The starting design was an 84-residue helical minibinder set against a DUF2857 domain-containing protein from Pseudomonas.

Target: MTDSSLNTAVLYQVMTHLRDGNFRRCLEMGFDQEELVQLNQLSFSDISELTRTPVRFIEITVNHDLLGRALGRLQEEALRQQMIQRAIKLGASLEMLNSLFGITSEEVSGRRRFMGINIKPGRPQMPEVEEMHQLWNRWQKLIAENSAKIDQTDPTAALGVMMILAEETGHPLSIIWKLIREWEADVREMLKKSTKGKPKTPRKKPAAAIVSQPSPSRQEAAR

Starting binder: MKKSKEEIKREIEDLVESARFDPPFRRALRRLRDDDWDLDSLEKVVRLMRKYNDEFFSGTGDPEYEETERRINELEEAVEELRR

Computed backbone of the complex, before any changes:
Amino acid sequence: MTDSSLNTAVLYQVMTHLRDGNFRRCLEMGFDQEELVQLNQLSFSDISELTRTPVRFIEITVNHDLLGRALGRLQEEALRQQMIQRAIKLGASLEMLNSLFGITSEEVSGRRRFMGINIKPGRPQMPEVEEMHQLWNRWQKLIAENSAKIDQTDPTAALGVMMILAEETGHPLSIIWKLIREWEADVREMLKKSTKGKPKTPRKKPAAAIVSQPSPSRQEAAR
Amino acid sequence: MKKSKEEIKREIEDLVESARFDPPFRRALRRLRDDDWDLDSLEKVVRLMRKYNDEFFSGTGDPEYEETERRINELEEAVEELRR
Repeated sequence: MTDSSLNTAVLYQVMTHLRDGNFRRCLEMGFDQEELVQLNQLSFSDISELTRTPVRFIEITVNHDLLGRALGRLQEEALRQQMIQRAIKLGASLEMLNSLFGITSEEVSGRRRFMGINIKPGRPQMPEVEEMHQLWNRWQKLIAENSAKIDQTDPTAALGVMMILAEETGHPLSIIWKLIREWEADVREMLKKSTKGKPKTPRKKPAAAIVSQPSPSRQEAAR
Repeated sequence: MKKSKEEIKREIEDLVESARFDPPFRRALRRLRDDDWDLDSLEKVVRLMRKYNDEFFSGTGDPEYEETERRINELEEAVEELRR
């Protein structure tokens, strides 16, 4: 019976605590002192009889906050593993995997072997300059569309977008990651230079300089 | 007067800092500066400048469009003269 099993599980735990002298723990479980004195005087046959009673004298309450957090951690770990696996499949470099997930060279090598992924010999082919422009525009559009969903404190927040780019273009994720890092660093450097004396036009969304005018969209609309 | 490679280099560098050119374009310029001033690379960079200016600023009323267009025209001519 489920009720009998619950009584048994709790009593076994109580008897263990009593044997160890841990009466405080038993009080925290909800037993009072008189009950613990009586329980401490029972023989094994008495405990066995008590566990066989059809009367349920143990009730439980689920701590929904703690259980919810534990379940959330399991889900987060599962999602993390899925991201690692997809990134490896898309050609993520060792540097990228270490930087974003902290996994070692040995772990990456093992996962690649399990997945049947071979390291291609030679230098990877870089996109042409015109394709890089298209990549940058696509990146900015995707980031804007997903900005509300991106947790700025999470170093993997943009990885999903980078993986979309790798899938769309066929370029290895290592190349996509390298380019995006370089381009974002360039944007940050240009913003820093805005205090150096040369005036700079706004780059991203000409909103700061041309508040109401999405210039590229107007040119395309004129076709 | 025929522009030297160094003059073309300076003009490109000044123009690209205007922030109207995007990070991929500035990466292409950095490669030019890092390797050598390869004439093929200069032509690619100037062609990309032309494409970006036309695509993003032509017909928009941007106050710098006409001046930028003129500077790109001068760069295209200067590169062609070096090719000869």

Binder P23 and P24, at the start of helix 2, lay against target W136 and W183, while the preceding D22 hydrogen-bonded to target H133. Binder R26, R27 and R30 paired with target E182 or D186, and helix 3 leaned on target V129 and H133. All structures and binding effects here were computed rather than measured, and they may be mistaken.

Each mutant was built on the best design so far, called the template. Swaps always name binder residues.

## R10→E/A19→P/E55→L

R10 in helix 1 had no lasting contact, loop residue A19 grazed target T201, P202 and R203, and E55 in helix 3 grazed target H133. For this mutant, binding probably improved, and it became the template.

The binder shifted, losing the hydrogen bond from its Y52 to target H133. Of the new residues, only L55 reached the target, brushing E130. Proline may have stiffened the loop, but the contacts did not explain the gain.

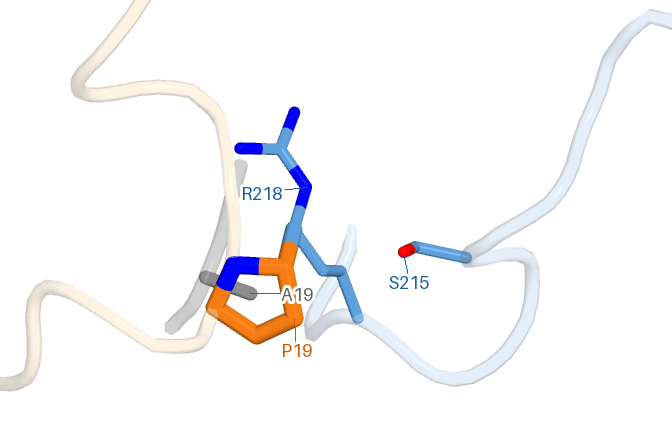
A19→P near target S215 and R218, with the old binder overlaid on the new pose (old side chain gray, new orange, target residues blue). In every panel, a dashed line is a polar contact in that particular model; some don't hold up in repeat predictions, and the text doesn't count them.

## D22→S/R27→Y/Y52→L

D22 hydrogen-bonded to target H133 and touched W136, R27 formed a salt bridge with target E182, and Y52 rested on target V129 and H133. Predicted binding held about steady, and the template stayed.

S22 kept the hydrogen bond, and L52 touched only target H133. Y27 spread across target M132, L179, E182 and W183, perhaps making up for the lost salt bridge.

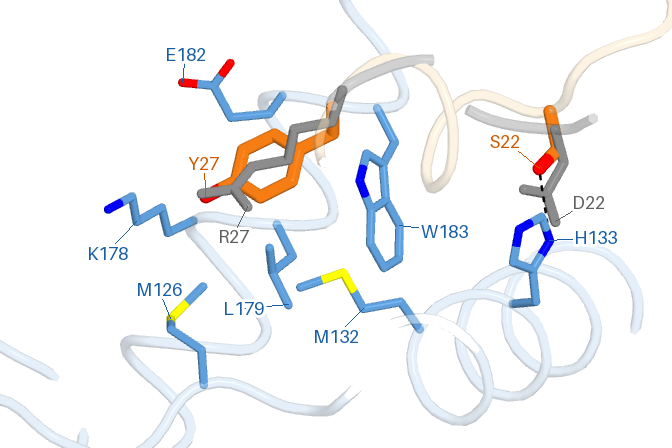
R27→Y and D22→S with target residues including M132, H133, E182 and W183.

## R26→H/L48→Q/E64→R

R26 paired with target D186 and lay against M190, L48 in helix 3 touched target V129, and E64 in helix 4 had no regular partner. The predicted consequence was greatly weakened binding.

No reliable pose emerged. Histidine is shorter than arginine and mostly uncharged, and glutamine is a polar neighbour for valine, so either could have contributed.

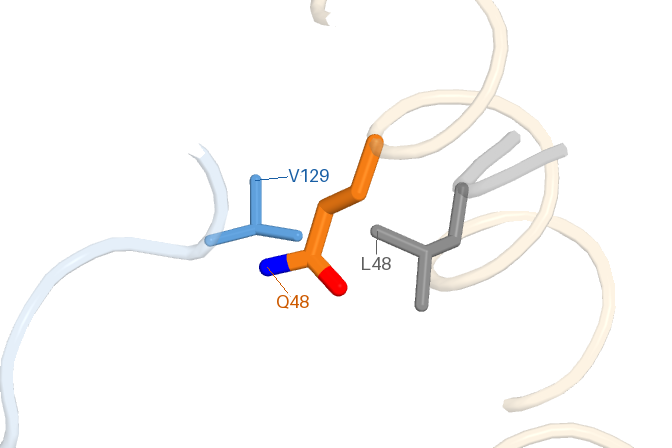
L48→Q beside target V129, with the mutant overlaid on the earlier pose.

## Y52→M/E64→F

Y52 sat against target V129 and H133, while E64 made no lasting contact. For this mutant, binding probably improved greatly, and both swaps entered the template.

M52 settled on target E130 and H133. As the binder shifted, its F25 gained target V129, D22 drew against target H133, and P23 met target D186. Flexible methionine may have allowed closer seating, although F64, still without a target partner, could have acted through the binder's fold.

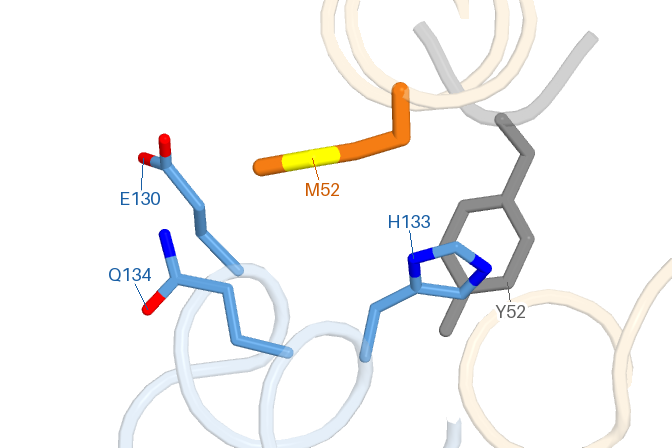
Y52→M with target E130, H133 and Q134, the old binder overlaid on the new pose.

## F25→Y/R26→L/R27→Y/L48→N

F25 covered target V129 and H133, R26 and R27 paired with target D186 and E182 respectively, and L48 now touched target E130. Binding was predicted to fall far below the template's.

The mutant could not be placed with confidence. Removing both arginines from an acidic patch while making positions 25 and 48 more polar offered several possible causes.

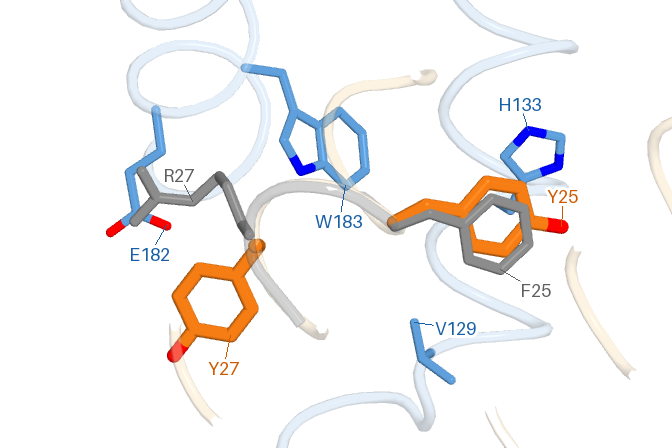
R27→Y and F25→Y with target V129, H133, E182 and W183, the mutant overlaid on the earlier pose.

## R27→K/M52→F/F64→E/T68→V

R27 paired with target E182, and M52 touched target E130 and H133. F64 and T68 in helix 4 had no steady partners. The expected consequence was much weaker binding.

No dependable pose was found. Lysine preserved the positive charge, so charge at position 27 was apparently not enough, but the individual swaps could not be disentangled.

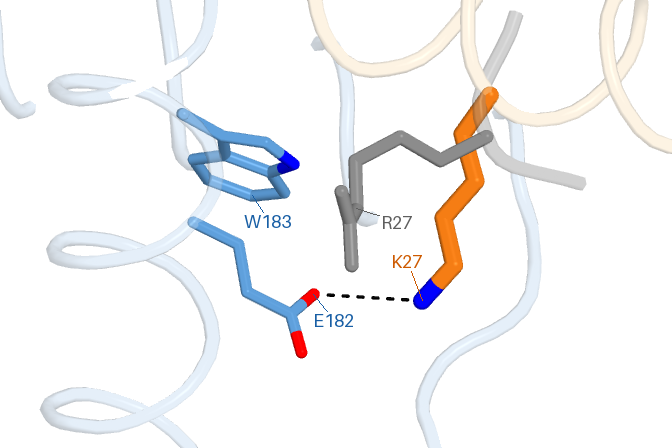
R27→K beside target E182 and W183.

## F25→H/L48→A

F25 lay on target V129 and H133, and L48 on target E130. For this mutant, binding probably deteriorated sharply.

Its placement was uncertain. Both swaps removed hydrophobic bulk, which may have supported the contact with this target helix or held binder helices 2 and 3 together.

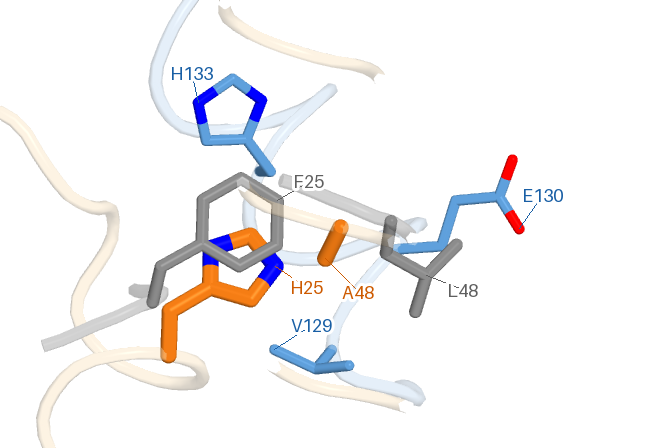
F25→H and L48→A with target V129, E130 and H133, the mutant overlaid on the earlier pose.

## E17→K/R20→E/L48→V/K51→F

E17 formed a salt bridge with target K193, and K51 with target E130, which L48 also touched. Loop residue R20 had no steady contact. Predicted binding dropped steeply against the template.

The binder adopted a different pose, with V48 on target V129 and M132, F51 on target E182 and A207, and neither K17 nor E20 engaged. The lost charge pairs may have helped fix the earlier orientation.

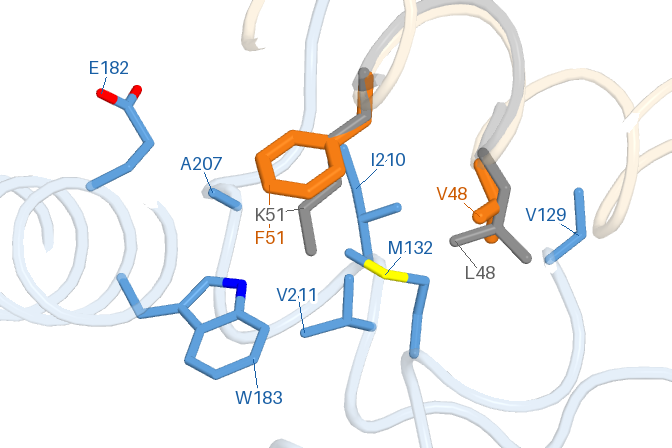
K51→F and L48→V with target residues including V129, M132, E182 and A207, the old binder overlaid on the new pose.

## P23→Q/F25→L/D62→K

P23 nestled against target W136, W183 and D186, F25 touched target V129 and H133, and loop residue D62 had no regular partner. The predicted consequence was a large loss of binding.

No trustworthy pose resulted. Proline stacks well on tryptophan and suits the first turn of a helix, and glutamine may have served neither role as well, though the other swaps could also have mattered.

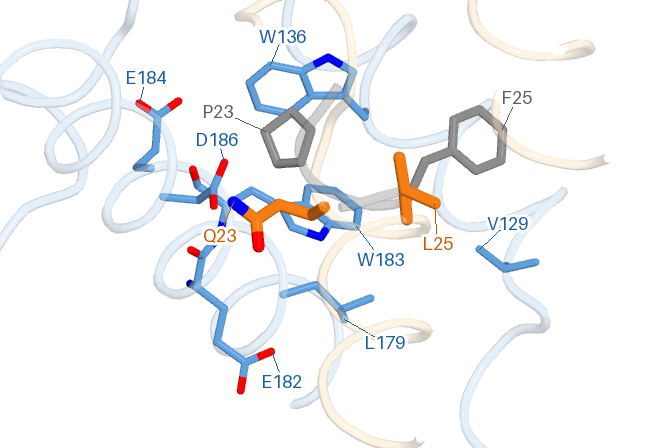
P23→Q and F25→L with target residues including V129, W136 and W183, the mutant overlaid on the earlier pose.

## A28→F/D62→W

A28 in helix 2 touched target V129, while D62 lacked a lasting contact. For this mutant, binding probably became far weaker.

The pose was unresolved. A phenyl ring may have been too large for the space alanine filled, although an effect of the loop tryptophan could not be excluded.

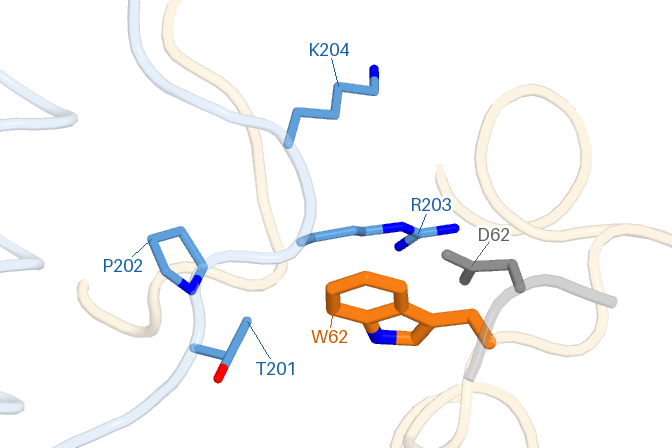
D62→W near target T201, P202, R203 and K204, the mutant overlaid on the earlier pose.

## P23→S/M52→F

P23 sat against target W136, W183 and D186, and M52 against target E130 and H133. Binding was predicted to deteriorate greatly versus the template.

Again there was no reliable placement. Small, polar serine would offer the tryptophans little surface, though this mutant could not separate that from the swap at 52.

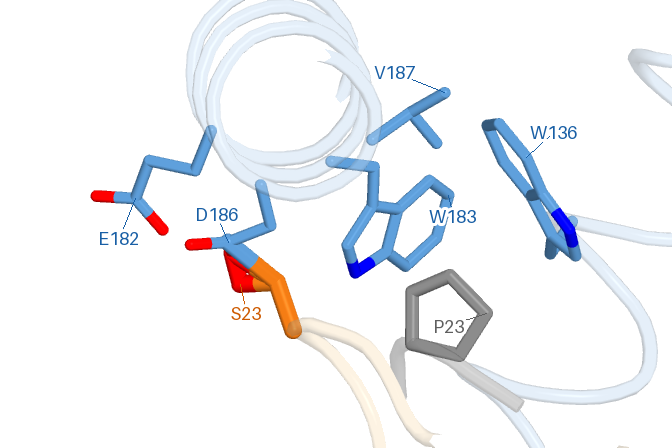
P23→S with target W136, E182, W183, D186 and V187.

## P23→V/F64→L

P23 contacted target W136, W183 and D186, whereas F64 had no steady target partner. The computed consequence was severely weakened binding.

No convincing pose was obtained. Both replacements were hydrophobic, suggesting that shape mattered too, whether proline's ring at the interface or phenylalanine's within the binder.

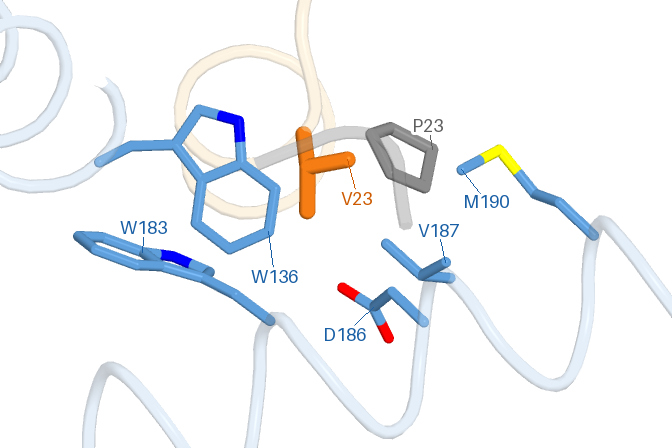
P23→V with target W136, W183, D186, V187 and M190.

## K51→A/F57→M

In helix 3, K51 paired with target E130, and F57 only grazed target N137. For this mutant, binding probably declined steeply.

Neither new residue held a contact, and the shift in pose took binder M52 off target E130. Losing the lysine's salt bridge was a plausible cause, consistent with the earlier mutant carrying K51→F.

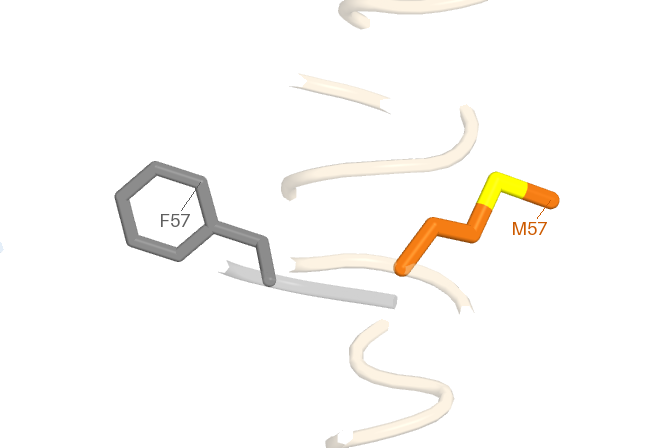
F57→M, with the old binder overlaid on the new pose and no target residue close enough to draw.

## D22→Y/R30→G/F56→D/F57→Q

D22 hydrogen-bonded to target H133 and touched W136. R30 paired with target D186 and E189, near the like-charged K193. F56 rested on target N137, which F57 brushed. Predicted binding fell far short of the template's.

The mutant had no well-defined pose. Tyrosine may have crowded target H133, glycine gave up salt bridges and tends to loosen helices, and helix 3 lost aromatic bulk.

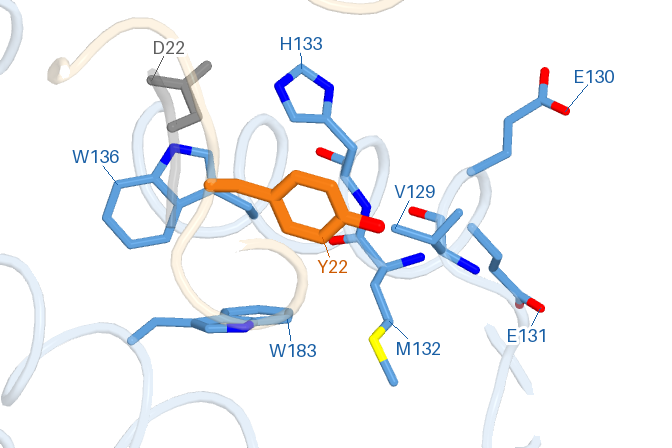
D22→Y with target residues including H133, W136 and W183, the mutant overlaid on the earlier pose.

## R27→V/M52→F/G59→E/R71→F

R27 paired with target E182, and M52 touched target E130 and H133. G59 in helix 3 and R71 in helix 4 had no lasting contacts. The predicted consequence was strengthened binding, and this mutant became the template.

V27 still touched target E182, so that salt bridge seemed dispensable. F52 reached target Q134 as well as E130 and H133, and binder L48 regained target V129, while E59 and F71 stayed unengaged. The broader ring may have helped. Since M52→F had also appeared in two poorly predicted mutants, their other swaps or the context probably made the difference.

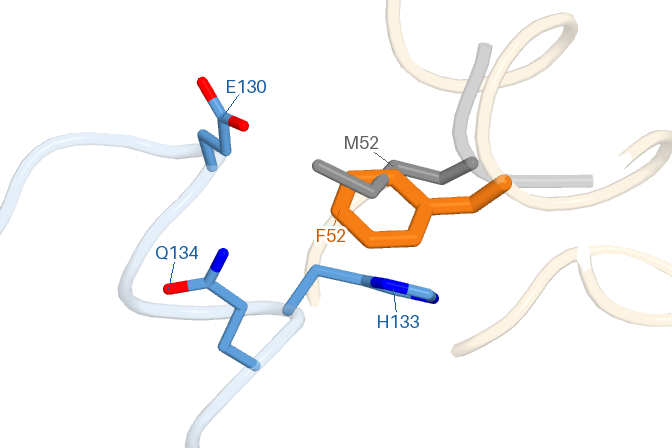
M52→F with target E130, H133 and Q134.

## D22→N/F25→Y/A28→S

D22 hydrogen-bonded to target H133 and touched W136, F25 covered target V129 and H133, and A28 met target V129. For this mutant, binding probably worsened greatly.

N22 lost the hydrogen bond, Y25 retained only target H133, and S28 merely skimmed target V129 and M132. Added hydroxyls may have suited the nonpolar valine poorly. Serine had earlier kept the bond at 22, so geometry there may have mattered more than charge.

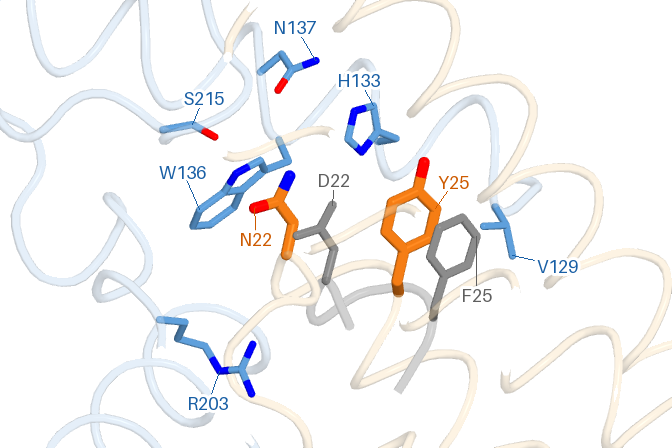
D22→N and F25→Y with target residues including V129, H133 and W136.

## F21→L/F52→L

Loop residue F21 had no steady contact, while F52 spanned target E130, H133 and Q134. Binding was predicted to deteriorate sharply versus the template.

L21 remained unengaged, L52 reached only target H133, and binder D22 and F56 lost their packing against that histidine. Leucine may have covered too little here, but it had been tolerated at 52 in an earlier background, so F21 may also have played a structural role.

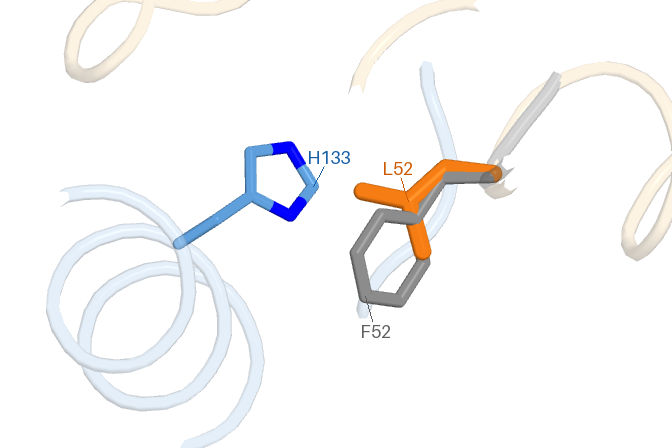
F52→L beside target H133, with the old binder overlaid on the new pose.

## What the predictions favor

The best design overall was the R27→V/M52→F/G59→E/R71→F mutant, which also carried R10→E, A19→P, E55→L and E64→F. It had a confidently modelled interface and was predicted to bind far better than the start.

Final binder: MKKSKEEIKEEIEDLVESPRFDPPFRVALRRLRDDDWDLDSLEKVVRLMRKFNDLFFSETGDPFYEETERFINELEEAVEELRR

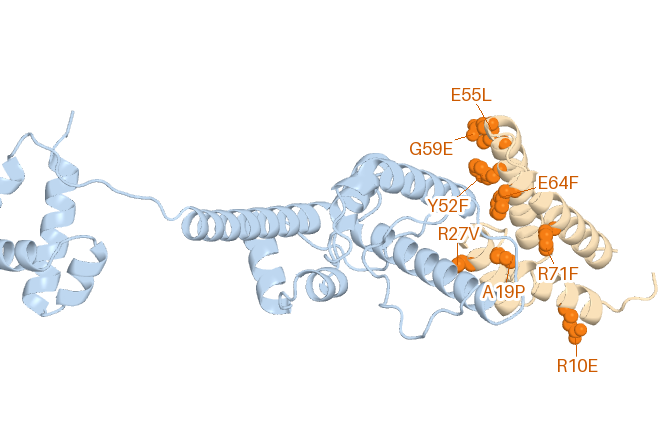
The final complex, with the target pale blue, the binder pale orange and side chains that differ from the start as orange spheres.

No swap was tested alone, so these preferences are inferences. The predictions favored binder P23 and P24 against target W136 and W183, with a small hydrogen-bonding residue such as D22 at target H133. Target V129 suited nonpolar neighbours: binder F25, L48 and a compact A28. Around target H133, they favored F56 and a large hydrophobic residue at 52, either methionine or, in the final context, phenylalanine.

Around this core, the favored charge pairs were binder R26 and R30 with target D186, binder K51 with target E130, and binder E17 with target K193. Position 27 could do without its charge. The predictions argued against replacing P23, shrinking or adding polarity to F25 and L48, crowding positions 22 and 28, and removing the charges at 26 and 51. Binder F21 and F64 also seemed worth keeping, despite having no steady contact with the target.